Tuning a nanobody against an anti-sigma factor antagonist

The surface this nanobody covers is mostly beta strand, with hydrophobic side chains in the middle and charged and polar ones around the rim. It belongs to an anti-sigma factor antagonist from Bacillota. Every structure and binding change here is a computational prediction rather than an experimental observation.

Target sequence: MGKMEETGIFEIREDCLLVHMPEEVDHHTTKSIRRLADHYLLDNRVQQIVFDFADTMFMDSSGIGLLSGRNARIACFGGRTIVINANPRIRKLLQIAGLQDQVCIMDEI

Starting nanobody: QVQLQESGGGLVQPGGSLRLSCAASGSISSEGLLGWYRQPPGKQREWVATIDSRGKTQYADSVKGRFAISRDNAKNTVYLQMNDLKPEDTAVYYCNAFRNYEQSWGQGTQVTVSS

Predicted starting complex, target first:
């Protein structure tokens, strides 16, 4: 069982960083998410980053950039990006952006 | 949590093939991601391949076209078929299961590719 780091949008379990995405993923929310995710990734012990979209109803291109950029960073360390609980609209946005070939999009968890 | 045990590693010449197996102590038919990572000598562990509950596979660029991941839910086993092996594939290979926001790791099996 991993150690719970924070209440809110970030949780670390061993070498997995779980990011609970907000209802709206836009320019404002991605700024803080990016900064915090990069902080956790500096520890070099994260092998998987999981973006959890269970509560997410809207995402724009900032969100696409956030996922793509964090995937590129963790891939440098041999890690992997996982997307869970994306509703059909979010899944379609990821497909249109070509991210389904870069990250692992789970149908369920 | 499920317990995982790898097997099938060994010494092989470049261009050769090996099939790794990962036996699970419990059912793997439940939801989740199953996969393989490897740790080359003196390097950090890196992702190799993943297979989800519906059978969709993904591979690291360095192994695409040479490695194939598969699962046999009836035997609670995940496989990694490694073909056209290269010296840079030398590593300890670890089986991984991700579900319920947690990971399980095996103990690893050594693969050495050398002439």
């Amino acid at each position: 069982m991993g150690k719970m780091e924070e209440t809110g949008i970030f949780e670390i379990r061993e070498d997995c960083l779980l990011v609970h995405m907000p209802e709206e993923v836009d320019h404002h929310t991605t700024k803080s998410i990016r900064r915090l995710a990069d902080h956790y990734l500096l520890d070099n012990r994260v092998q998987q980053i999981v973006f959890d979209f269970a509560d997410t109803m809207f995402m724009d291109s900032s969100g696409i950039g956030l996922l793509s950029g964090r995937n590129a960073r963790i891939a440098c360390f041999g890690g992997r990006t996982i997307v869970i609980n994306a509703n059909p609209r979010i899944r379609k946005l990821l497909q249109i952006a070509g991210l389904q070939d870069q990250v692992c999009i789970m149908d369920e968890i | 949590q499920v317990q995982l045990q790898e097997s099938g590693g060994g010494l092989v010449q470049p261009g050769g093939s090996l099939r790794l197996s990962c036996a699970a102590s419990g059912s793997i038919s439940s939801e989740g991601l199953l996969g393989w990572y490897r740790q080359p000598p003196g390097k950090q562990r890196e992702w190799v391949a993943t297979i989800d509950s519906r059978g969709k596979t993904q591979y690291a660029d360095s192994v695409k076209g040479r490695f194939a991941i598969s699962r046999d839910n009836a035997k609670n086993t995940v496989y990694l078929q490694m073909n056209d092996l290269k010296p840079e594939d030398t590593a300890v290979y670890y089986c991984n299961a991700f579900r319920n926001y947690e990971q399980s790791w095996g103990q690893g099996t050594q693969v050495t590719v050398s002439s």

Numbering runs sequentially along each chain rather than by an antibody scheme. Mutations are always in the binder, and each round builds on the running best, initially the starting nanobody.

Once G32I+L33I+N100G is introduced in the first round, the nanobody becomes a weaker binder in the prediction. In CDR1, its Leu33 had rested against the target's Ile82, Cys104 and Met106, while Gly32 grazed Met106. CDR3's Asn100 had no lasting contact. The variant cannot be placed reliably, so its new contacts are unknown, and no single mutation can be blamed.

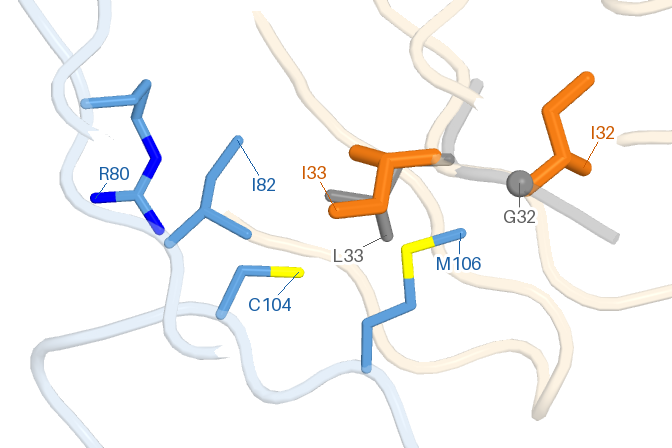
L33I and G32I near the target's Arg80, Ile82, Cys104 and Met106, with old side chains gray, new ones orange and target residues blue. These views use one predicted model apiece and draw its polar contacts as dashes; a bond that most other predictions lack is treated as absent in the text.

Against this target, G32E+R54I+Y101F is predicted to be strongly unfavorable. The binder's Arg54, in CDR2, had a salt bridge to the target's Asp107. Its Tyr101, in CDR3, lay against the target's Arg13, Leu18 and Ile84 and hydrogen-bonded to the target's Asp52. Phenylalanine keeps the ring but lacks the hydroxyl, which may matter, though the new pose is too uncertain to tell.

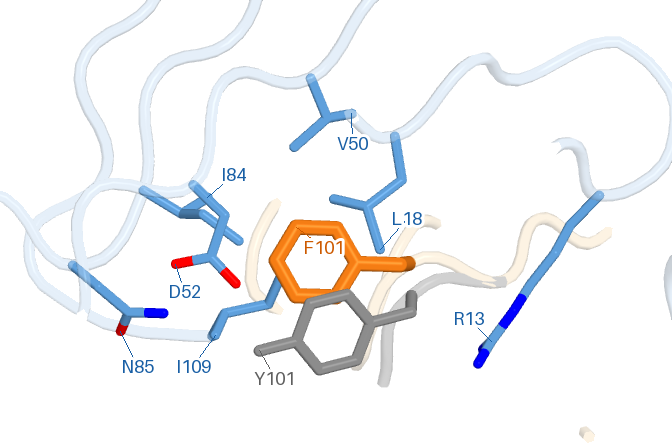
Y101F laid onto the earlier design's pose, near the target's Arg13, Leu18, Asp52 and Ile84.

What L33P+T50S+S53N does, basically, is reduce predicted binding. In CDR2, the binder's Thr50 had hydrogen-bonded to the target's Arg80 and leaned against it, while Ser53 only brushed Glu108. No dependable pose emerges. Serine lacks threonine's methyl, and proline at 33 could distort the backbone beside the hydrophobic patch.

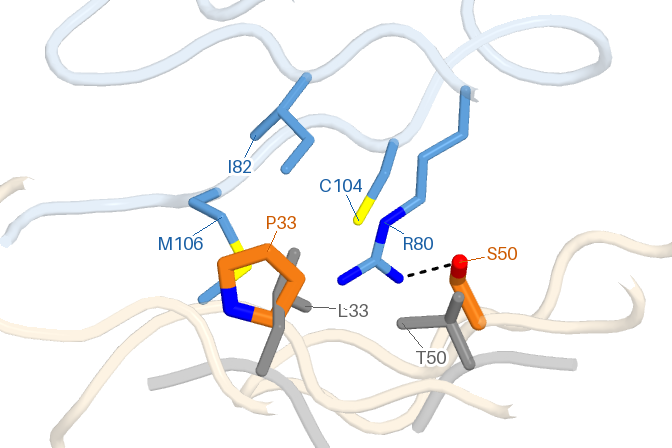
L33P and T50S near the target's Arg80, Ile82, Cys104 and Met106.

The computed outcome of K56L+N100S+Y101G is a greatly destabilized complex, with no trustworthy pose. The binder's Lys56, in CDR2, had only skimmed the target's Gln100, and Asn100 had no stable partner. Glycine at 101 removes a whole ring from the interface, making it the likeliest cause.

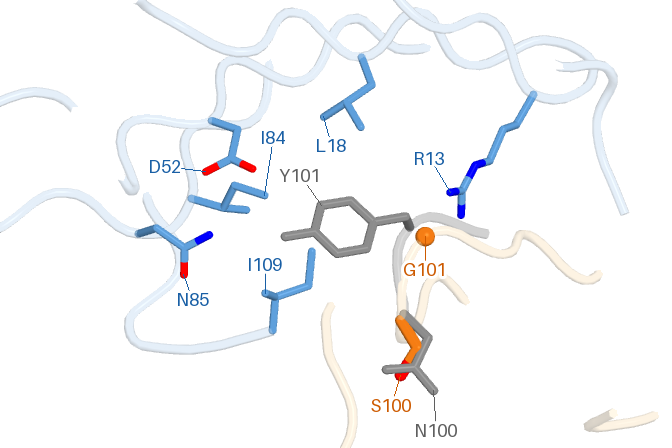
Y101G and N100S laid onto the earlier design's pose, near the target's Arg13, Leu18, Asp52 and Ile84.

For T50Q, the predicted verdict is detrimental. This lone mutation replaces the binder's compact threonine against the target's Arg80 with a longer, flexible side chain. Glutamine can also hydrogen-bond, so the trouble may be fit, although its placement is unresolved.

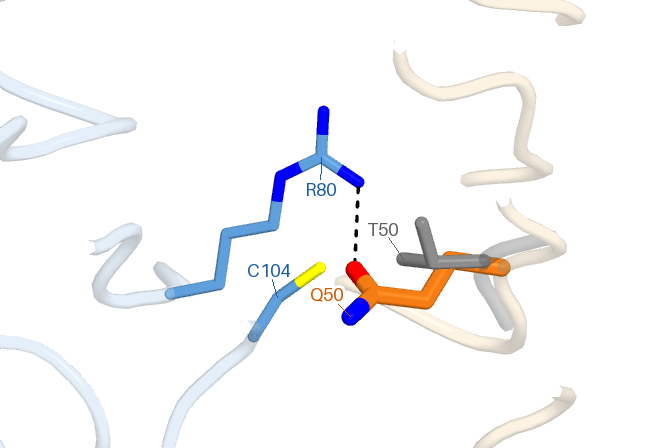
T50Q beside the target's Arg80 and Cys104.

The K56N form of the binder is expected to grip the target about as tightly. Lysine's glancing contact with the target's Gln100 disappears, as does a hydrogen bond from the binder's Gln58 to that residue's backbone. Neither loss seems costly here, and the running best stays unchanged.

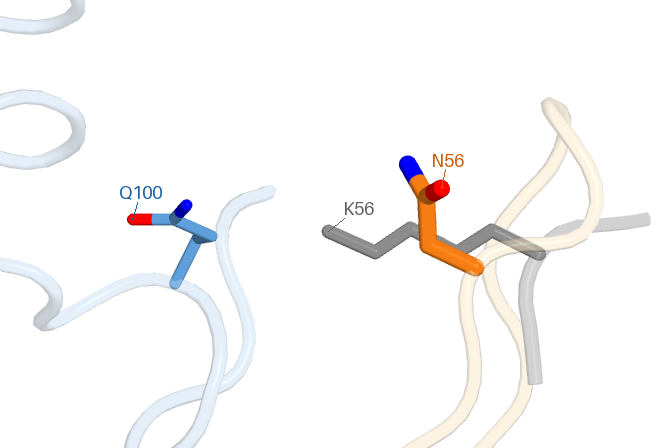
K56N beside the target's Gln100.

With E31K+Q58N introduced, the nanobody becomes a tighter binder in the prediction, and this is the new running best. In CDR1, Glu31 had hardly reached the target's Glu108, whereas Lys31 settles against it, plausibly helped by the opposite charge. In CDR2, Asn58 keeps glutamine's hydrogen bonds to the backbone of the target's Gln100 and Val103 with a shorter side chain. Either mutation could be responsible.

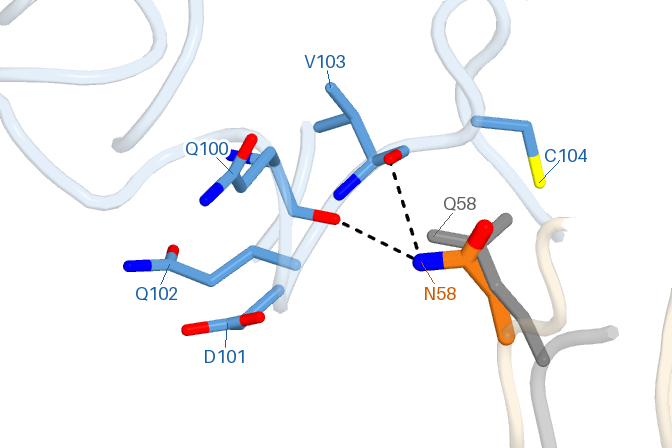
Q58N beside the target's Gln100, Asp101, Val103 and Cys104.

L33V+R54I+N100D comes out as strongly unfavorable in the model. Valine shortens the binder's side chain at the hydrophobic patch, isoleucine cannot keep the salt bridge to the target's Asp107, and aspartate adds charge where Asn100 just brushed the target's Ile109. Without a credible pose, these effects cannot be separated.

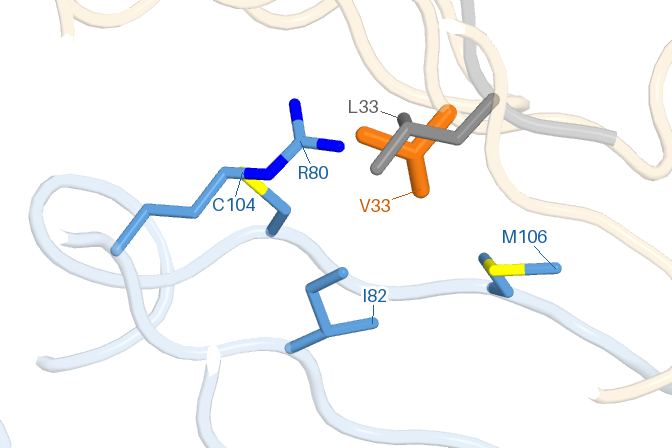
L33V near the target's Ile82, Cys104 and Met106.

What K56S does is lower predicted binding. In this running best, the binder's Lys56 lies along the target's Gln100 and hydrogen-bonds to its backbone, and serine keeps neither contact. Lysine apparently has more to lose here than when asparagine replaced it.

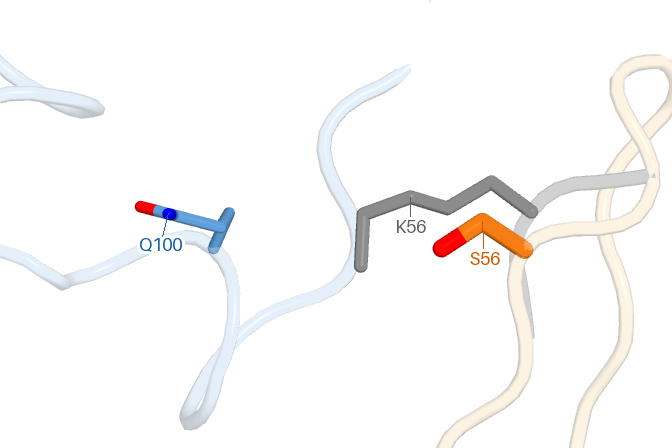
K56S beside the target's Gln100.

The modelled outcome of L33F+R54G+F98Y is a much less stable complex, whose arrangement is uncertain. The binder's Phe98, in CDR3, had nestled against the target's Val50, Ile82 and Ile109. Tyrosine brings a hydroxyl to that greasy surface, a ring at 33 may crowd it, and glycine at 54 gives up the salt bridge.

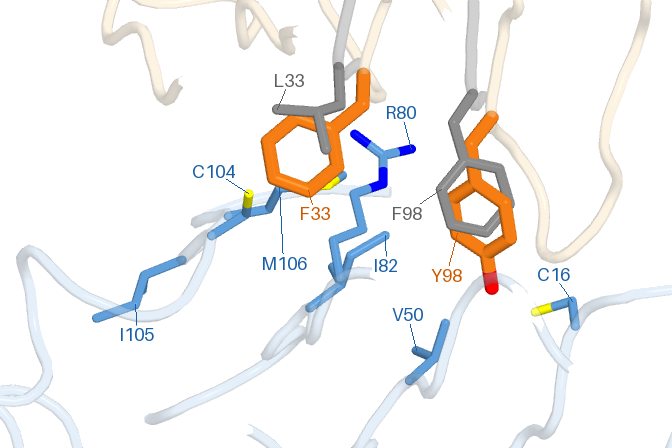
F98Y and L33F near the target's Val50, Ile82, Cys104 and Met106.

For I28V+K56S+Q103N, the computed verdict is beneficial, and all three are carried forward. Position 28 in CDR1 has no lasting target contact either way, and Ser56 again lets go of the target's Gln100. In CDR3, Asn103 keeps glutamine's hydrogen bonds to the target's Asp15 and Gln48, while the binder's Phe98 gains contact with Gln48. Since K56S alone was unfavorable, the gain presumably involves its companions, but the contacts do not clearly explain it.

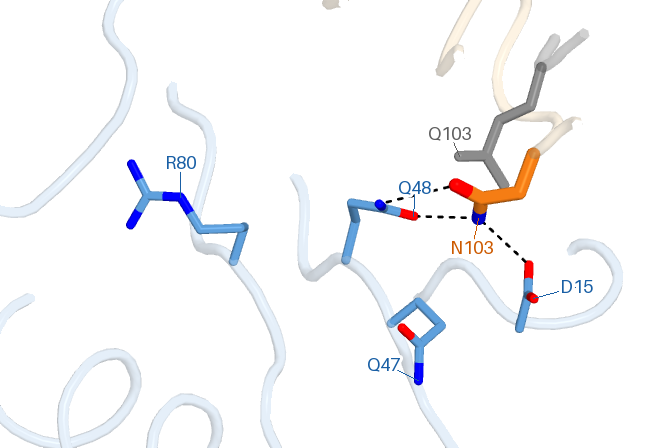
Q103N beside the target's Asp15, Gln47, Gln48 and Arg80.

The R99N form is predicted to hold the target less tightly. The binder's Arg99, in CDR3, only grazed the target's Ile109, and asparagine makes no persistent contact. The effect may be indirect: among several shifts, the binder's Lys31 loses a salt bridge to the target's Glu108.

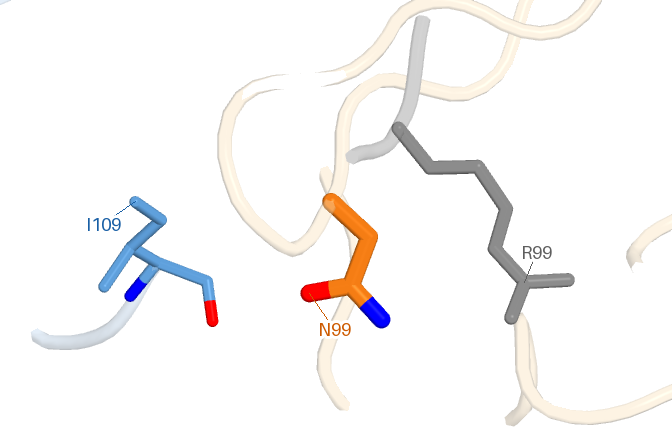
R99N beside the target's Ile109.

Once R54A is introduced, the nanobody is predicted to bind about as well as before, and the running best stands. Alanine loses the salt bridge to the target's Asp107 and puts nothing in its place. That pairing thus appears dispensable, which suggests looking to other mutations for the earlier losses involving position 54.

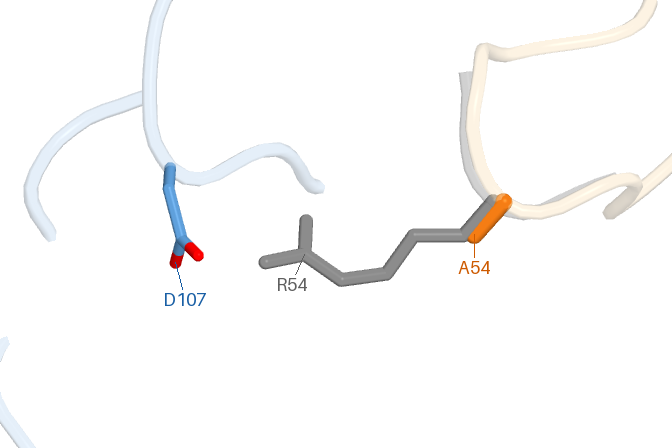
R54A beside the target's Asp107.

K31N is computed to be unfavorable against this target. The binder's asparagine still touches the target's Glu108, but offers a neutral hydrogen bond where lysine made a salt bridge. Positive charge probably suits this acidic stretch, though contacts also shift elsewhere.

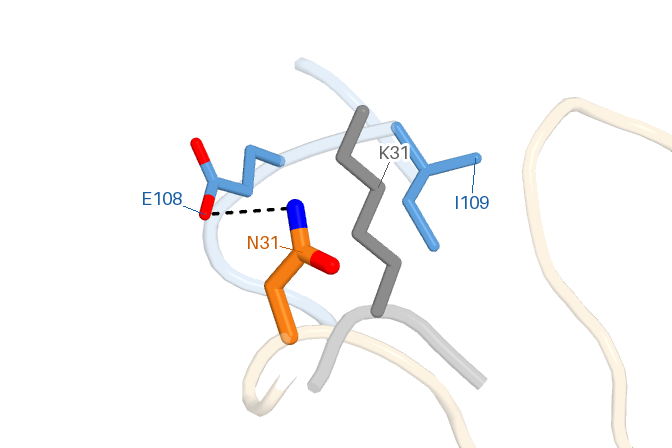
K31N beside the target's Glu108 and Ile109.

What D52N does, basically, is boost predicted binding, so it joins the running best. The binder's Asp52, in CDR2, had only skirted the target's Ile105 and Met106, while asparagine hydrogen-bonds to the Ile105 backbone. The amide can donate a hydrogen bond, and it removes a negative charge near the target's Asp107, both likely advantages. The framework's Tyr37 also engages the target's Arg80, and the gain comes despite Lys31 losing its salt bridge.

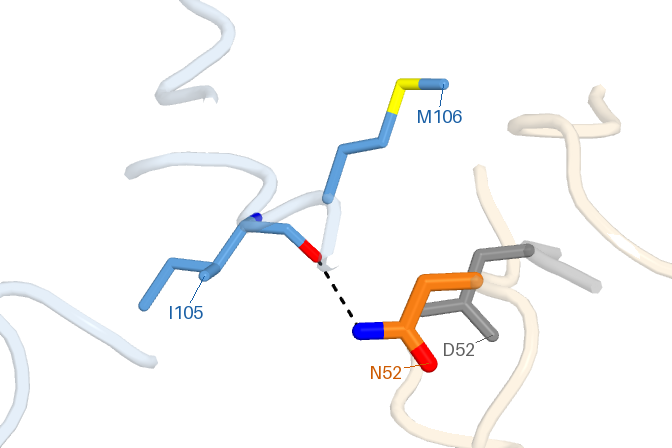
D52N beside the target's Ile105 and Met106.

The predicted outcome of V28I+N58Q+N103Q, which restores three starting residues, is a destabilized complex. The binder's Asn58 had hydrogen-bonded to the backbone of the target's Gln100, Asp101 and Val103, but glutamine keeps only the Gln100 bond. Position 28 still has no steady contact and 103 keeps its partners, so the suspicion is that the shorter amide fits better at 58.

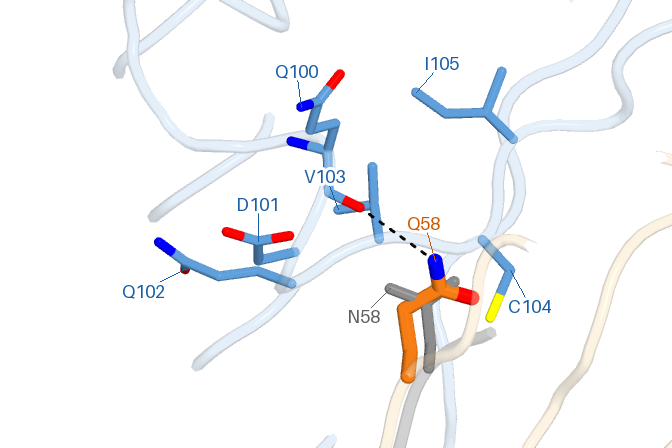
N58Q beside the target's Gln100, Asp101, Val103 and Cys104.

For N58D+Y101A, the modelled verdict is severely detrimental, and the pose is left undetermined. Aspartate at the binder's position 58 cannot donate hydrogen bonds to backbone carbonyls as asparagine can. Alanine at 101 removes the ring that covered the target's Arg13, Leu18 and Ile84. Both could contribute.

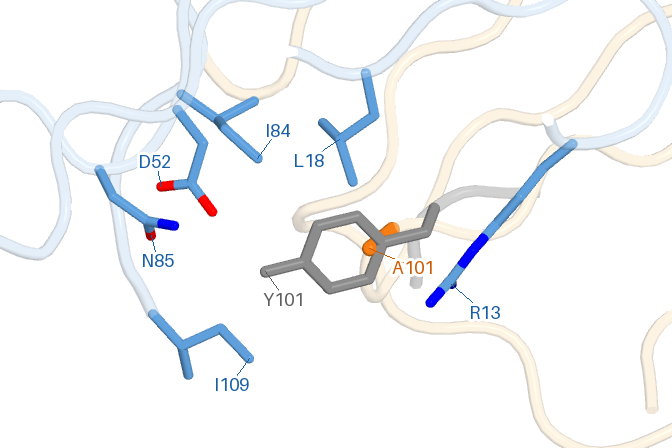
Y101A near the target's Arg13, Leu18, Asp52 and Ile84.

The N58S+F98L+Y101L form is expected to grip the target far less tightly. The binder's Ser58 trades the backbone hydrogen bonds for one to the target's Arg80. Leu98 loses phenylalanine's contacts with Val50, Ile82 and Met106, touching Cys16, Gln48 and Ile109 instead. Leu101 still meets Arg13 and Leu18, but loses Ile84 and the bond to the target's Asp52. Hydrophobicity alone seems a poor substitute for the rings.

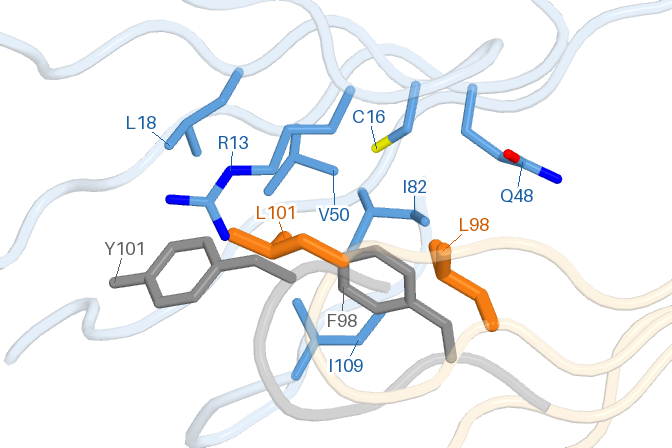
Y101L and F98L near the target's Arg13, Leu18, Val50 and Ile82.

Once N52D+Y101N is introduced, the nanobody becomes a much weaker binder in the prediction. Aspartate at the binder's position 52 gives up the Ile105 backbone bond and sits close to the target's like-charged Asp107. Of tyrosine's partners, Asn101 retains only Leu18. Undoing D52N is probably costly in itself, and the missing ring likely adds to it.

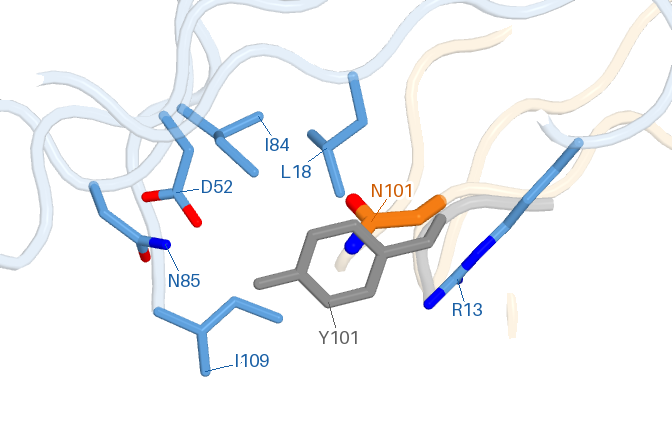
Y101N near the target's Arg13, Leu18, Asp52 and Ile84.

The overall best design carries I28V+E31K+D52N+K56S+Q58N+Q103N. It is predicted to bind far better than the starting nanobody, and its interface is modelled with confidence.

Final nanobody: QVQLQESGGGLVQPGGSLRLSCAASGSVSSKGLLGWYRQPPGKQREWVATINSRGSTNYADSVKGRFAISRDNAKNTVYLQMNDLKPEDTAVYYCNAFRNYENSWGQGTQVTVSS

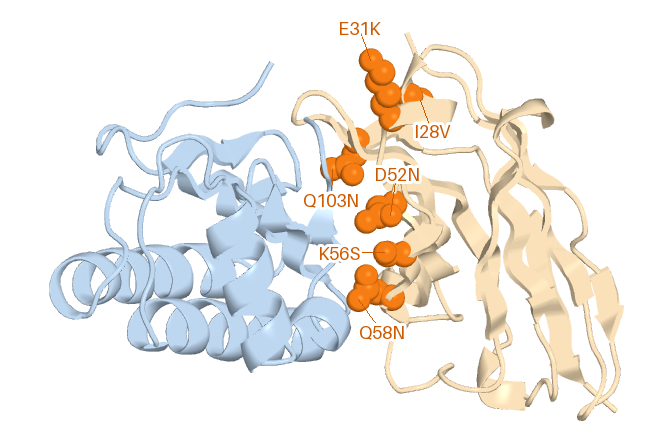
The final complex, with the target pale blue, the binder pale orange and side chains that differ from the start as orange spheres.

For this target, the predictions favor a binder that covers the hydrophobic strands with Leu33 against Ile82 and Met106, Phe98 against Val50 and Ile82, and Tyr101 across Arg13, Leu18 and Ile84, with a hydrogen bond to the target's Asp52. Every variant altering these binder positions fares worse, though always with other mutations present.

Around that center, they favor short polar side chains on the binder: Thr50 at the target's Arg80, Asn52 and Asn58 along its backbone, and an amide at 103 for Asp15 and Gln48. The untested framework residues Tyr37, Arg45 and Trp47 add contacts with Gln48, Asp15 and Gly78, respectively. Lysine at 31 and arginine at 99 each do better than asparagine, while Arg54 looks optional. The predictions argue against glutamine at 50, negative charge at 52 near the target's acidic tail, and trading away the CDR3 rings.